# Reshaping a minibinder for a Gigaspora kinase-like protein

We began with a minibinder of 92 residues that laid its first helix, the loop after it and several strands against its target, a kinase-like domain-containing protein from Gigaspora. Every complex here was modelled, so the binding outcomes were predictions rather than measurements.

The target sequence: MVLQFAKDTDLRSYLKKKQKKGLYKISWSEIIKLAGEITHGLKYLHDKKIIHRDLHSKNILIDDGNALIADFGMSKYLNESATLSPGGVTGLAYTDPRCFQRIKPDEKSDVYSLGLLFWELTSGIPPFSNLYVAAIISEVLKGEGEKIIENTPLEYVSLYSKCWSSNSADRPTLNEILYELEKLSTQISIEHITNKLVKNSYSYEESENCWFI

The starting design: MIDKEVLELVRFLIRKITAYAPAKTKMYVGPDEDDGQLAIFVDIEFDDMTQYIKAKRISGTNIVELTIIEVDNETGEKQKGTINIPLAEEEQ

A model of the two together, with the target as the first chain:
Amino acid sequence: MVLQFAKDTDLRSYLKKKQKKGLYKISWSEIIKLAGEITHGLKYLHDKKIIHRDLHSKNILIDDGNALIADFGMSKYLNESATLSPGGVTGLAYTDPRCFQRIKPDEKSDVYSLGLLFWELTSGIPPFSNLYVAAIISEVLKGEGEKIIENTPLEYVSLYSKCWSSNSADRPTLNEILYELEKLSTQISIEHITNKLVKNSYSYEESENCWFI
Amino acid sequence: MIDKEVLELVRFLIRKITAYAPAKTKMYVGPDEDDGQLAIFVDIEFDDMTQYIKAKRISGTNIVELTIIEVDNETGEKQKGTINIPLAEEEQ
Repeated sequence: MVLQFAKDTDLRSYLKKKQKKGLYKISWSEIIKLAGEITHGLKYLHDKKIIHRDLHSKNILIDDGNALIADFGMSKYLNESATLSPGGVTGLAYTDPRCFQRIKPDEKSDVYSLGLLFWELTSGIPPFSNLYVAAIISEVLKGEGEKIIENTPLEYVSLYSKCWSSNSADRPTLNEILYELEKLSTQISIEHITNKLVKNSYSYEESENCWFI
Repeated sequence: MIDKEVLELVRFLIRKITAYAPAKTKMYVGPDEDDGQLAIFVDIEFDDMTQYIKAKRISGTNIVELTIIEVDNETGEKQKGTINIPLAEEEQ
């Protein structure tokens, strides 16, 4: 049974509230806390042999500052708008590229999505949010992930980049992820990450000349 | 008659595209204007944006060709992309 939740309780909205005057800002301690909580929630599911298959920031609930993973379909109740998600977010951006090739999702498919969530914590915007749908699919299939937000600790970049490795066997286990997050929490002491948000506009190009399909 | 793997890919795409917000979705089958081959067409309409998707197997291959037109409903601005998706081989 899917329970209806207040719209202001998801991670997407929570991160959007951290944007002021075109600047996203989040403390490093909060990034590590949220990343750890999401990973623990996913580990709980995987220990019960449950693959989520649809992880994205609208399926992460924030309850008294703590992140919880939501069930399938809950994002539609949290987002009651008929518009495409604010910032151009779709579930495509978090999707293991193997799933487009119709390979059956497994636990490593959730690890792929987790990597994009870890990046989203640094950027404050949804992955690939400047791209239209066809371009999102193309970027996901390339397997190169998203662009590094300036001044992100390299060990954190390495961690989330491994999560979206093209070879799913190279993606870390959840226990390895938790171990690395603990190391990051004790060994990296920057206070904040910021991201200067650019104007959101979709590129319109006539170079493809494909009005006739 | 309908290519099952193309249909399954299309259903997957609709689920992922509409994961964040409700949309009006219409799916239909018809001949592709270019070659007469049956293709699957999907219209996905949000308040601000509409996507038109054509999906068909490239004959004799495991490749699905997706053509996607995305229209901003307010400005009428369009983006078009064609993507070839190689499907995994089935296990024996």

Along the binder's helix, L9, F12 and L13 gathered around target F100, while K16 formed a salt bridge with target D54. Just beyond the helix, Y20 hydrogen-bonded to target H56. The strands covered target Y132, V133 and A134, and the binder's tail made backbone hydrogen bonds with target Q101.

Each trial altered the best design so far, which we will call the template. Its replacements were carried forward only if the prediction improved.

## Trial 1: I17A and F46L

Together, I17A and F46L were predicted to weaken binding. Binder I17 had rested against target L92 and V133, whereas alanine only grazed T90 and L92. Binder position 46 lost its contact with target L84, and the binder shifted. Both side chains had shrunk, so lost hydrophobic packing was a likely cause.

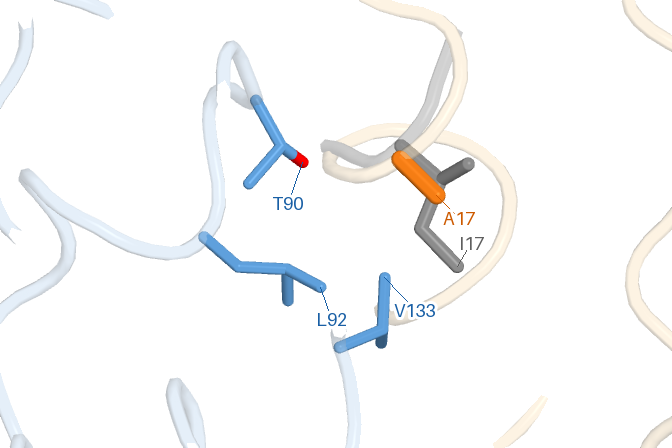
I17A near target T90, L92 and V133, with the old side chain in gray, the new one in orange and target residues in blue. Here and below, any dashes link polar atoms that lie close in one sampled model; a bond that most other predictions lack is treated as absent in the text.

## Trial 2: F12N, D47H and I83Y

The combination of F12N, D47H and I83Y gave a far poorer predicted binder. In the template, F12 had lain against target T95, C99, F100 and R102, I83 had met target A134 and I137, and D47 had only brushed target T83. The variant could not be placed reliably, leaving us no new contacts to read. A small polar asparagine and a bulky tyrosine may each have disturbed a hydrophobic patch.

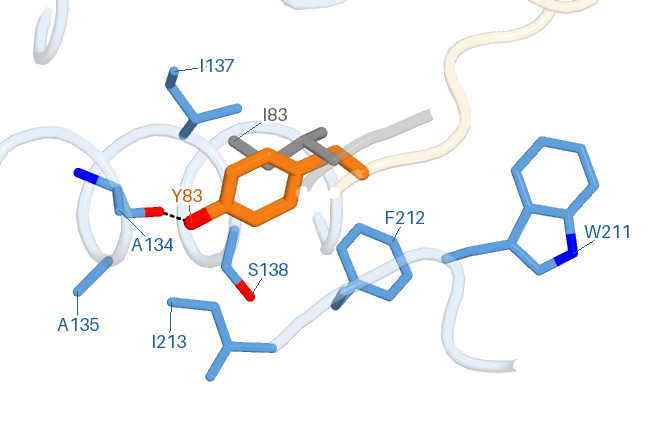
I83Y with target residues including A134, I137 and W211.

## Trial 3: I17V and L87I

With I17V and L87I, the design was expected to be a weaker binder. Valine, one carbon smaller than isoleucine, kept target L92 but no longer reached V133. Binder I87 added target R102 to its contact with Q101. Elsewhere, backbone hydrogen bonds disappeared between binder K16 and target G91, and between binder P86 and target Q101, perhaps outweighing the new contacts at R102.

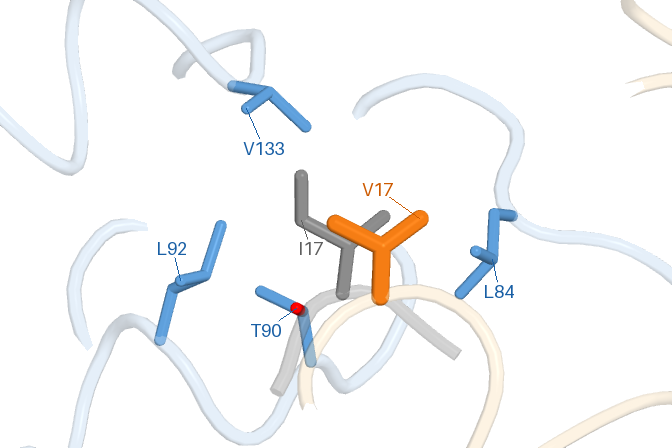
I17V beside target L84, T90, L92 and V133.

## Trial 4: Y20F and P22E

Y20F and P22E were predicted to stabilize the complex, and both entered the template. Without its hydroxyl, binder residue 20 gave up the hydrogen bond to target H56, yet the ring stayed among H56, K58, V89 and T90 and traded G91 for Y94. Binder E22, like the proline before it, scarcely reached target N79. The site seemed to value the ring above the hydroxyl, although neither replacement was tested alone.

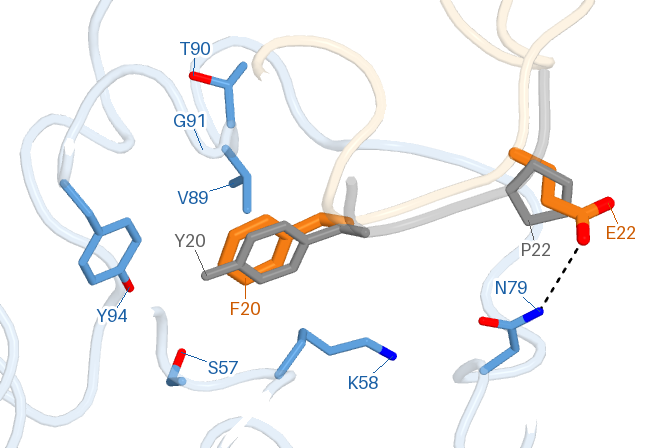
Y20F and P22E with target residues including K58, N79, V89 and Y94.

## Trial 5: L9I and I85M

Next came L9I and I85M, which made a poorer predicted binder. Binder position 9 still met target R102, and position 85 still met target F100. Around R102, binder F12 lost contact while E5 and E8 gained it. These exchanges did not explain the decline.

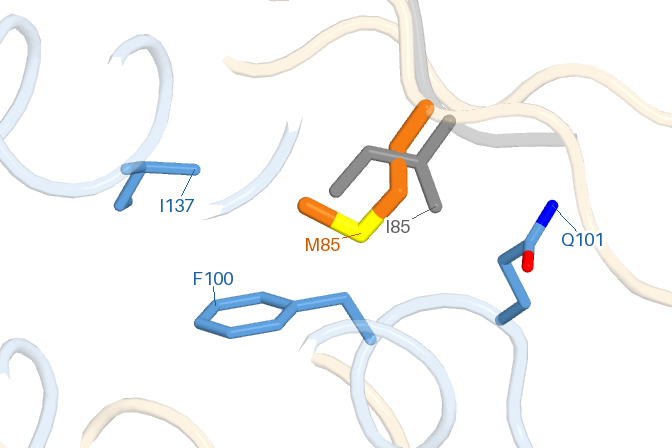
I85M beside target F100, Q101 and I137.

## Trial 6: R11L, I17L and F20D

R11L, I17L and F20D were predicted to destabilize the complex severely. Binder position 11 had no lasting contact before or after, and L17 kept target V133 but lost L92. Aspartate at 20 hydrogen-bonded to target T90 but abandoned the ring's other partners. The binder moved, and its K16 came away from target G91 and L92. A short, charged side chain was probably a poor substitute for a broad aromatic face.

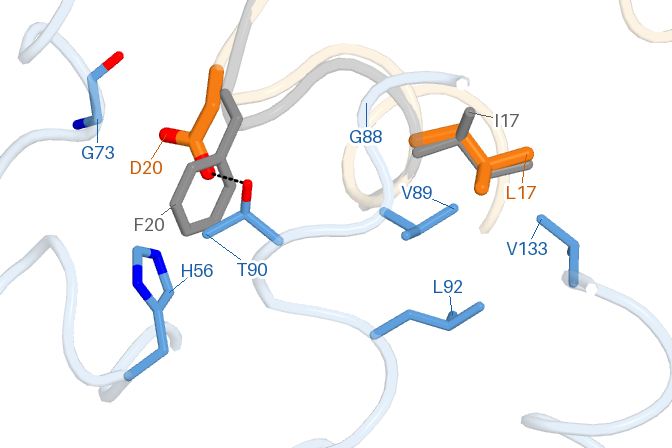
F20D and I17L near target H56, V89, T90, L92 and V133, with the old binder laid onto the new pose.

## Trial 7: A21N, D47N and K80S

The design carrying A21N, D47N and K80S was expected to be a weaker binder. Its N21 remained at the fringe of the target loop around L84, N47 gained a hydrogen bond to the backbone of target T83, and position 80 lost a faint contact with target Y132. Binder Q51 also left target V133. An added hydrogen bond was thus no guarantee of a better prediction.

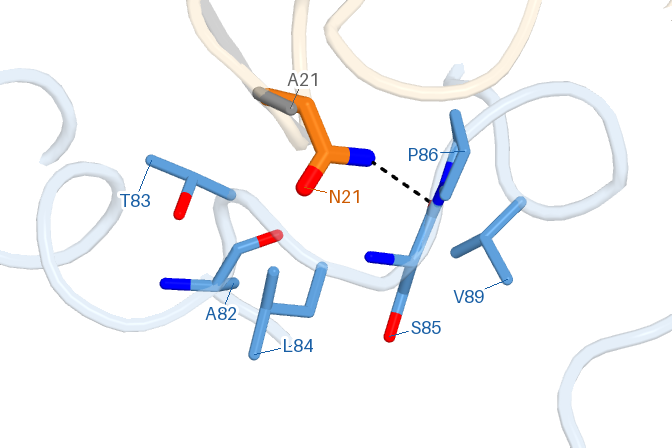
A21N beside target T83, L84, S85 and P86.

## Trial 8: D47F and E70K

Pairing D47F with E70K was predicted to weaken binding greatly. Binder E70 had lain against target Y132 and V133 and hydrogen-bonded to the V133 backbone, whereas lysine retained only Y132. A carboxylate can accept a hydrogen bond from a backbone amide and lysine's charged tip cannot, which may account for the loss. New packing between binder F47 and target L84 did not rescue the pair.

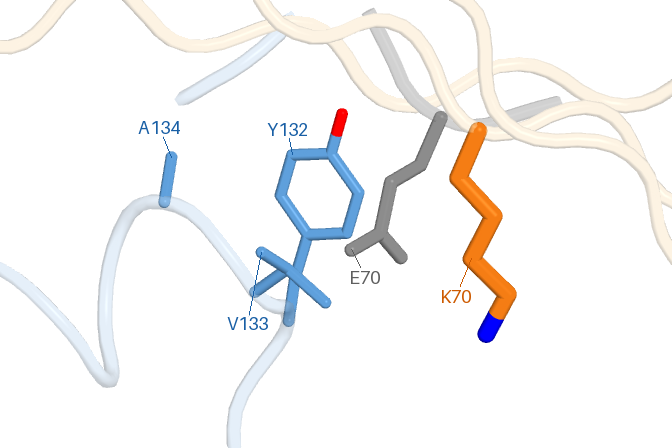
E70K beside target Y132, V133 and A134.

## Trial 9: F20D and M49F

F20D, this time with M49F, yielded a poorer predicted binder. Where the ring had nestled against target H56, K58 and T90, aspartate made only glancing contact, and the binder shifted. Binder position 49 swapped a marginal contact with target P86 for one with Y204. Two declines with different companions pointed toward F20D as a shared cause.

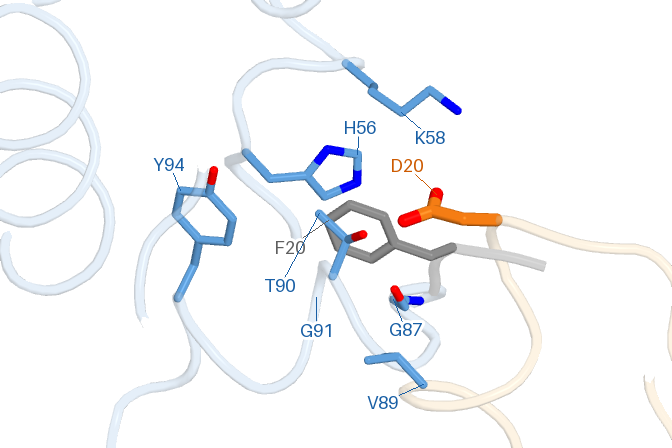
F20D among target H56, K58, V89, T90 and Y94.

## Trial 10: E22Q, D48V and L87Y

Introducing E22Q, D48V and L87Y was predicted to destabilize the complex. Yet each new side chain found a partner: Q22 met target K76, V48 met target T83, and Y87 met target Q101 and R102. Meanwhile, R102 left binder L9 and F12 and formed salt bridges with binder E5 and E8. That exchange may have been unfavorable, but the contacts gave no clear answer.

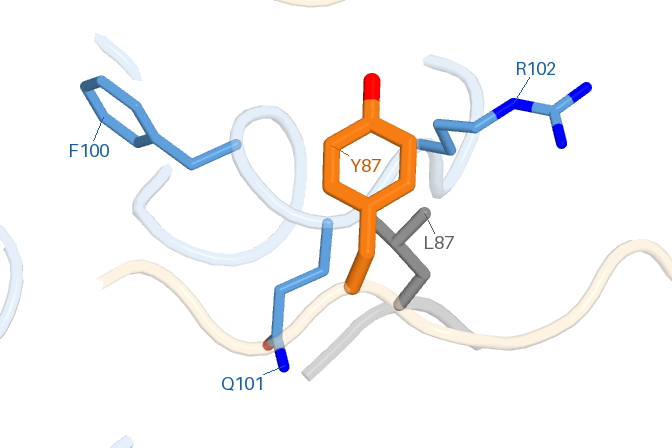
L87Y beside target F100, Q101 and R102.

## Trial 11: E8I and F46P

After E8I and F46P, the design was expected to be a weaker binder. Its I8 settled against target R102, which again parted from binder L9 and F12. Position 46 had no persistent target contact in either design, so any harm from proline may have come from constraining the binder's own loop.

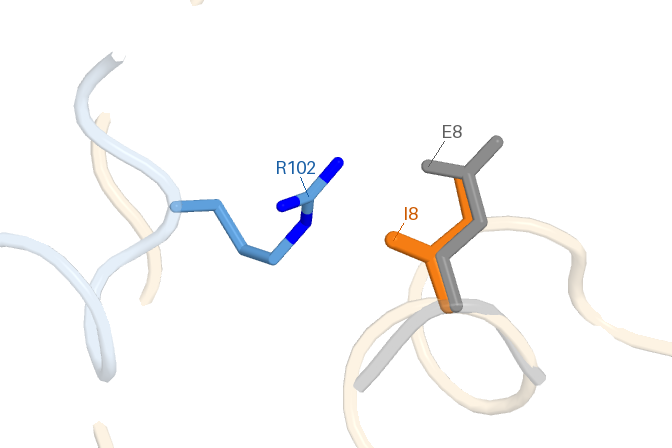
E8I beside target R102.

## Trial 12: F12L and G81N

F12L and G81N left predicted binding essentially unchanged, and the template stayed as it was. Leucine held on to target C99 and F100 while giving up T95 and R102. Binder N81 came to rest on target A134, and binder L9 moved from target R102 to F100. A smaller hydrophobic residue therefore seemed tolerable at 12, although the gains may have masked a cost.

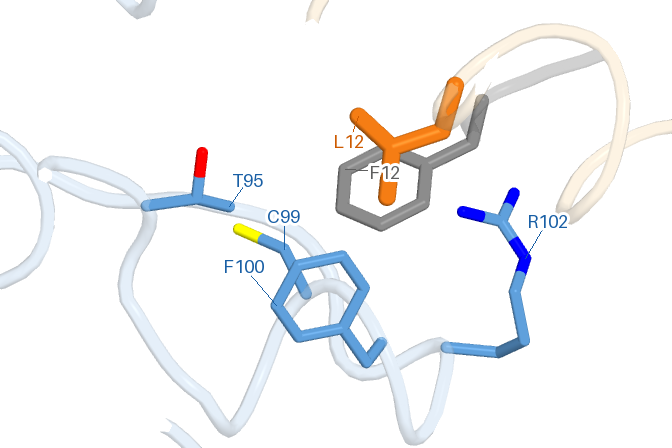
F12L among target T95, C99, F100 and R102.

## Trial 13: F12Y and K16Y

Two tyrosines, F12Y and K16Y, produced a much poorer predicted binder. Binder Y16 still lay against target G91, L92 and T95, but the salt bridge to D54 and the hydrogen bonds to the R53 and G91 backbones were gone. Binder Y12 only skimmed target C99, and the pose changed. A charged anchor and a hydrophobic one had been lost together, so we could not apportion the damage.

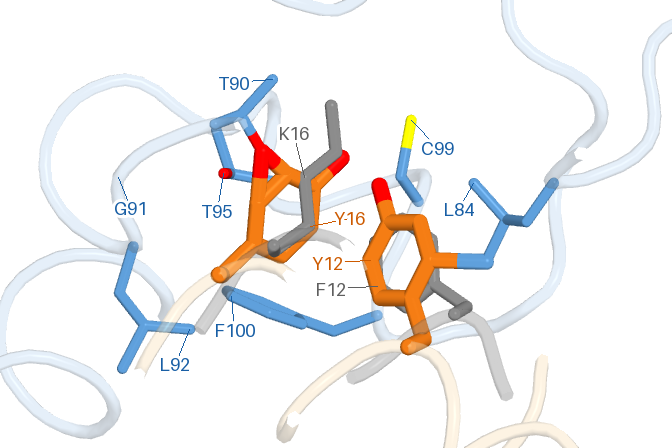
K16Y and F12Y near target G91, L92, T95, C99 and F100.

## Trial 14: I68A and A88G

I68A and A88G were predicted to weaken binding sharply. Binder I68 had spanned target V133 and A134, but alanine reached only V133. Glycine at 88 exchanged the backbone pairing with target Q101 for a hydrogen bond to R102, and the binder repositioned. Less hydrophobic bulk and a more flexible tail could both have contributed.

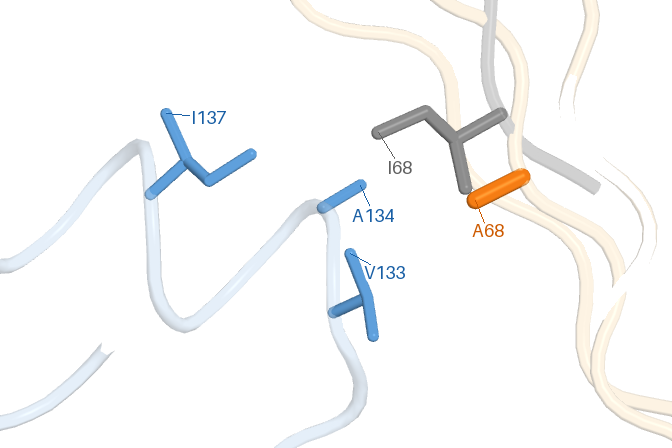
I68A beside target V133, A134 and I137.

## Trial 15: M1S, M49V and Q51L

M1S, M49V and Q51L made a better predicted binder, which became the template. Position 1 stayed clear of the target. Where M49 had hardly reached target P86, valine sat against L84 and S85, while L51 preserved glutamine's contact with target V133 using a wholly nonpolar side chain. Binder F46 also gained target A82 and L84, and binder L9 regained target F100. Better hydrophobic coverage was a plausible explanation for the group's effect.

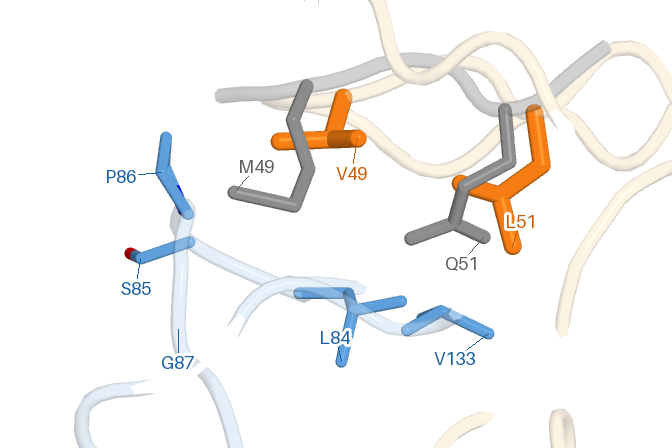
M49V and Q51L near target L84, S85, P86 and V133.

## Trial 16: A19L and D72F

The pair A19L and D72F was predicted to strengthen binding, and both were carried forward. Binder residue 19 traded a backbone hydrogen bond with target S75 for packing against D54. At binder position 72, aspartate had made no lasting contact, whereas phenylalanine reached target Y204. Binder R15 also gained a salt bridge to target D54. These additions apparently outweighed the contacts lost between binder I17 and target V133, and between binder F20 and target T90.

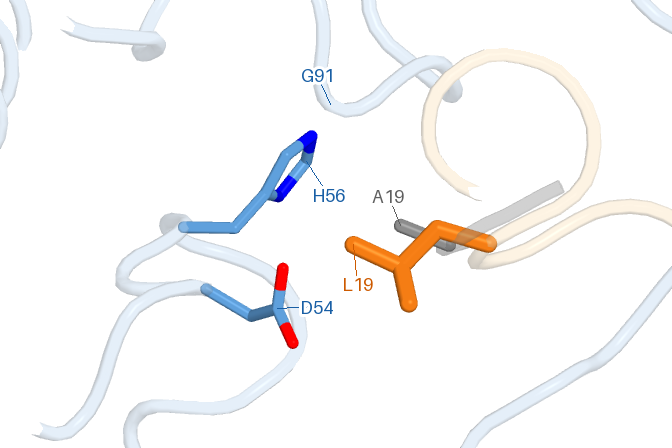
A19L beside target D54, H56 and G91.

## Trial 17: I17R and L19I

With I17R and L19I, the design was expected to be a far weaker binder. Arginine still touched target L92, but binder residue 19 moved from target D54 to the target's own F72. As the binder shifted, its K16, F20 and F46 lost target T95, N59 and L84, respectively. A charge on a hydrophobic patch, altered branching at 19, or both may have unseated it.

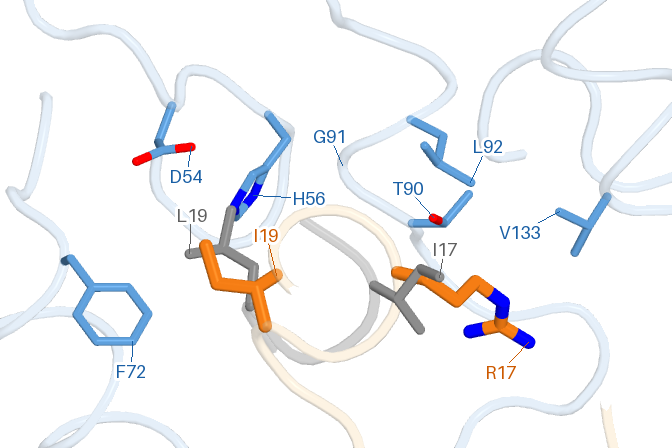
I17R and L19I near target D54, F72, L92 and V133.

## What this target wants from a binder

The best design emerged from trial 16. It carried M1S, A19L, Y20F, P22E, M49V, Q51L and D72F, and was a far better predicted binder than the start.

The final design: SIDKEVLELVRFLIRKITLFAEAKTKMYVGPDEDDGQLAIFVDIEFDDVTLYIKAKRISGTNIVELTIIEVFNETGEKQKGTINIPLAEEEQ

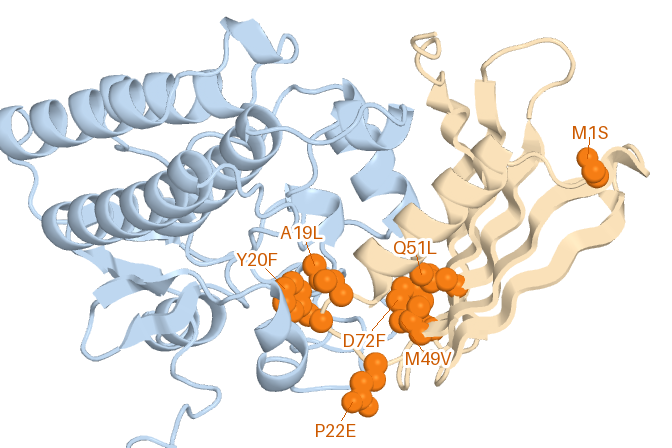
The whole final complex, with the target in pale blue, the binder in pale orange and side chains that differ from the start as orange spheres.

Because replacements always came in groups, our lessons about single positions remained inferences. On the binder's helix, the predictions favored hydrophobic residues at 9, 12 and 13 around target F100, with phenylalanine or possibly leucine at 12. They favored positive charge facing target D54, supplied by K16 and R15, and isoleucine at 17 against target L92. Just past the helix, they preferred leucine at 19 and phenylalanine at 20, the ring lying against target H56, K58 and V89.

Elsewhere on the binder, the predictions favored nonpolar side chains at 46, 49 and 51 around target L84, isoleucines at 68 and 83 over target A134, and an aromatic ring at 72 beside target Y204. The best design also kept hydrogen bonds from binder E70 to the backbone of target V133, and from its tail's backbone to target Q101.

The changes to avoid, judging by the poorer predictions, were alanine, valine, leucine or arginine at binder position 17, asparagine or tyrosine at 12, aspartate at 20, loss of the charge at 16, a shortened side chain at 68, and a reversed charge at 70. Extra contacts with target R102 repeatedly appeared without benefit. Overall, the predictions favored keeping the polar anchors at binder K16 and E70 and extending the hydrophobic packing around them.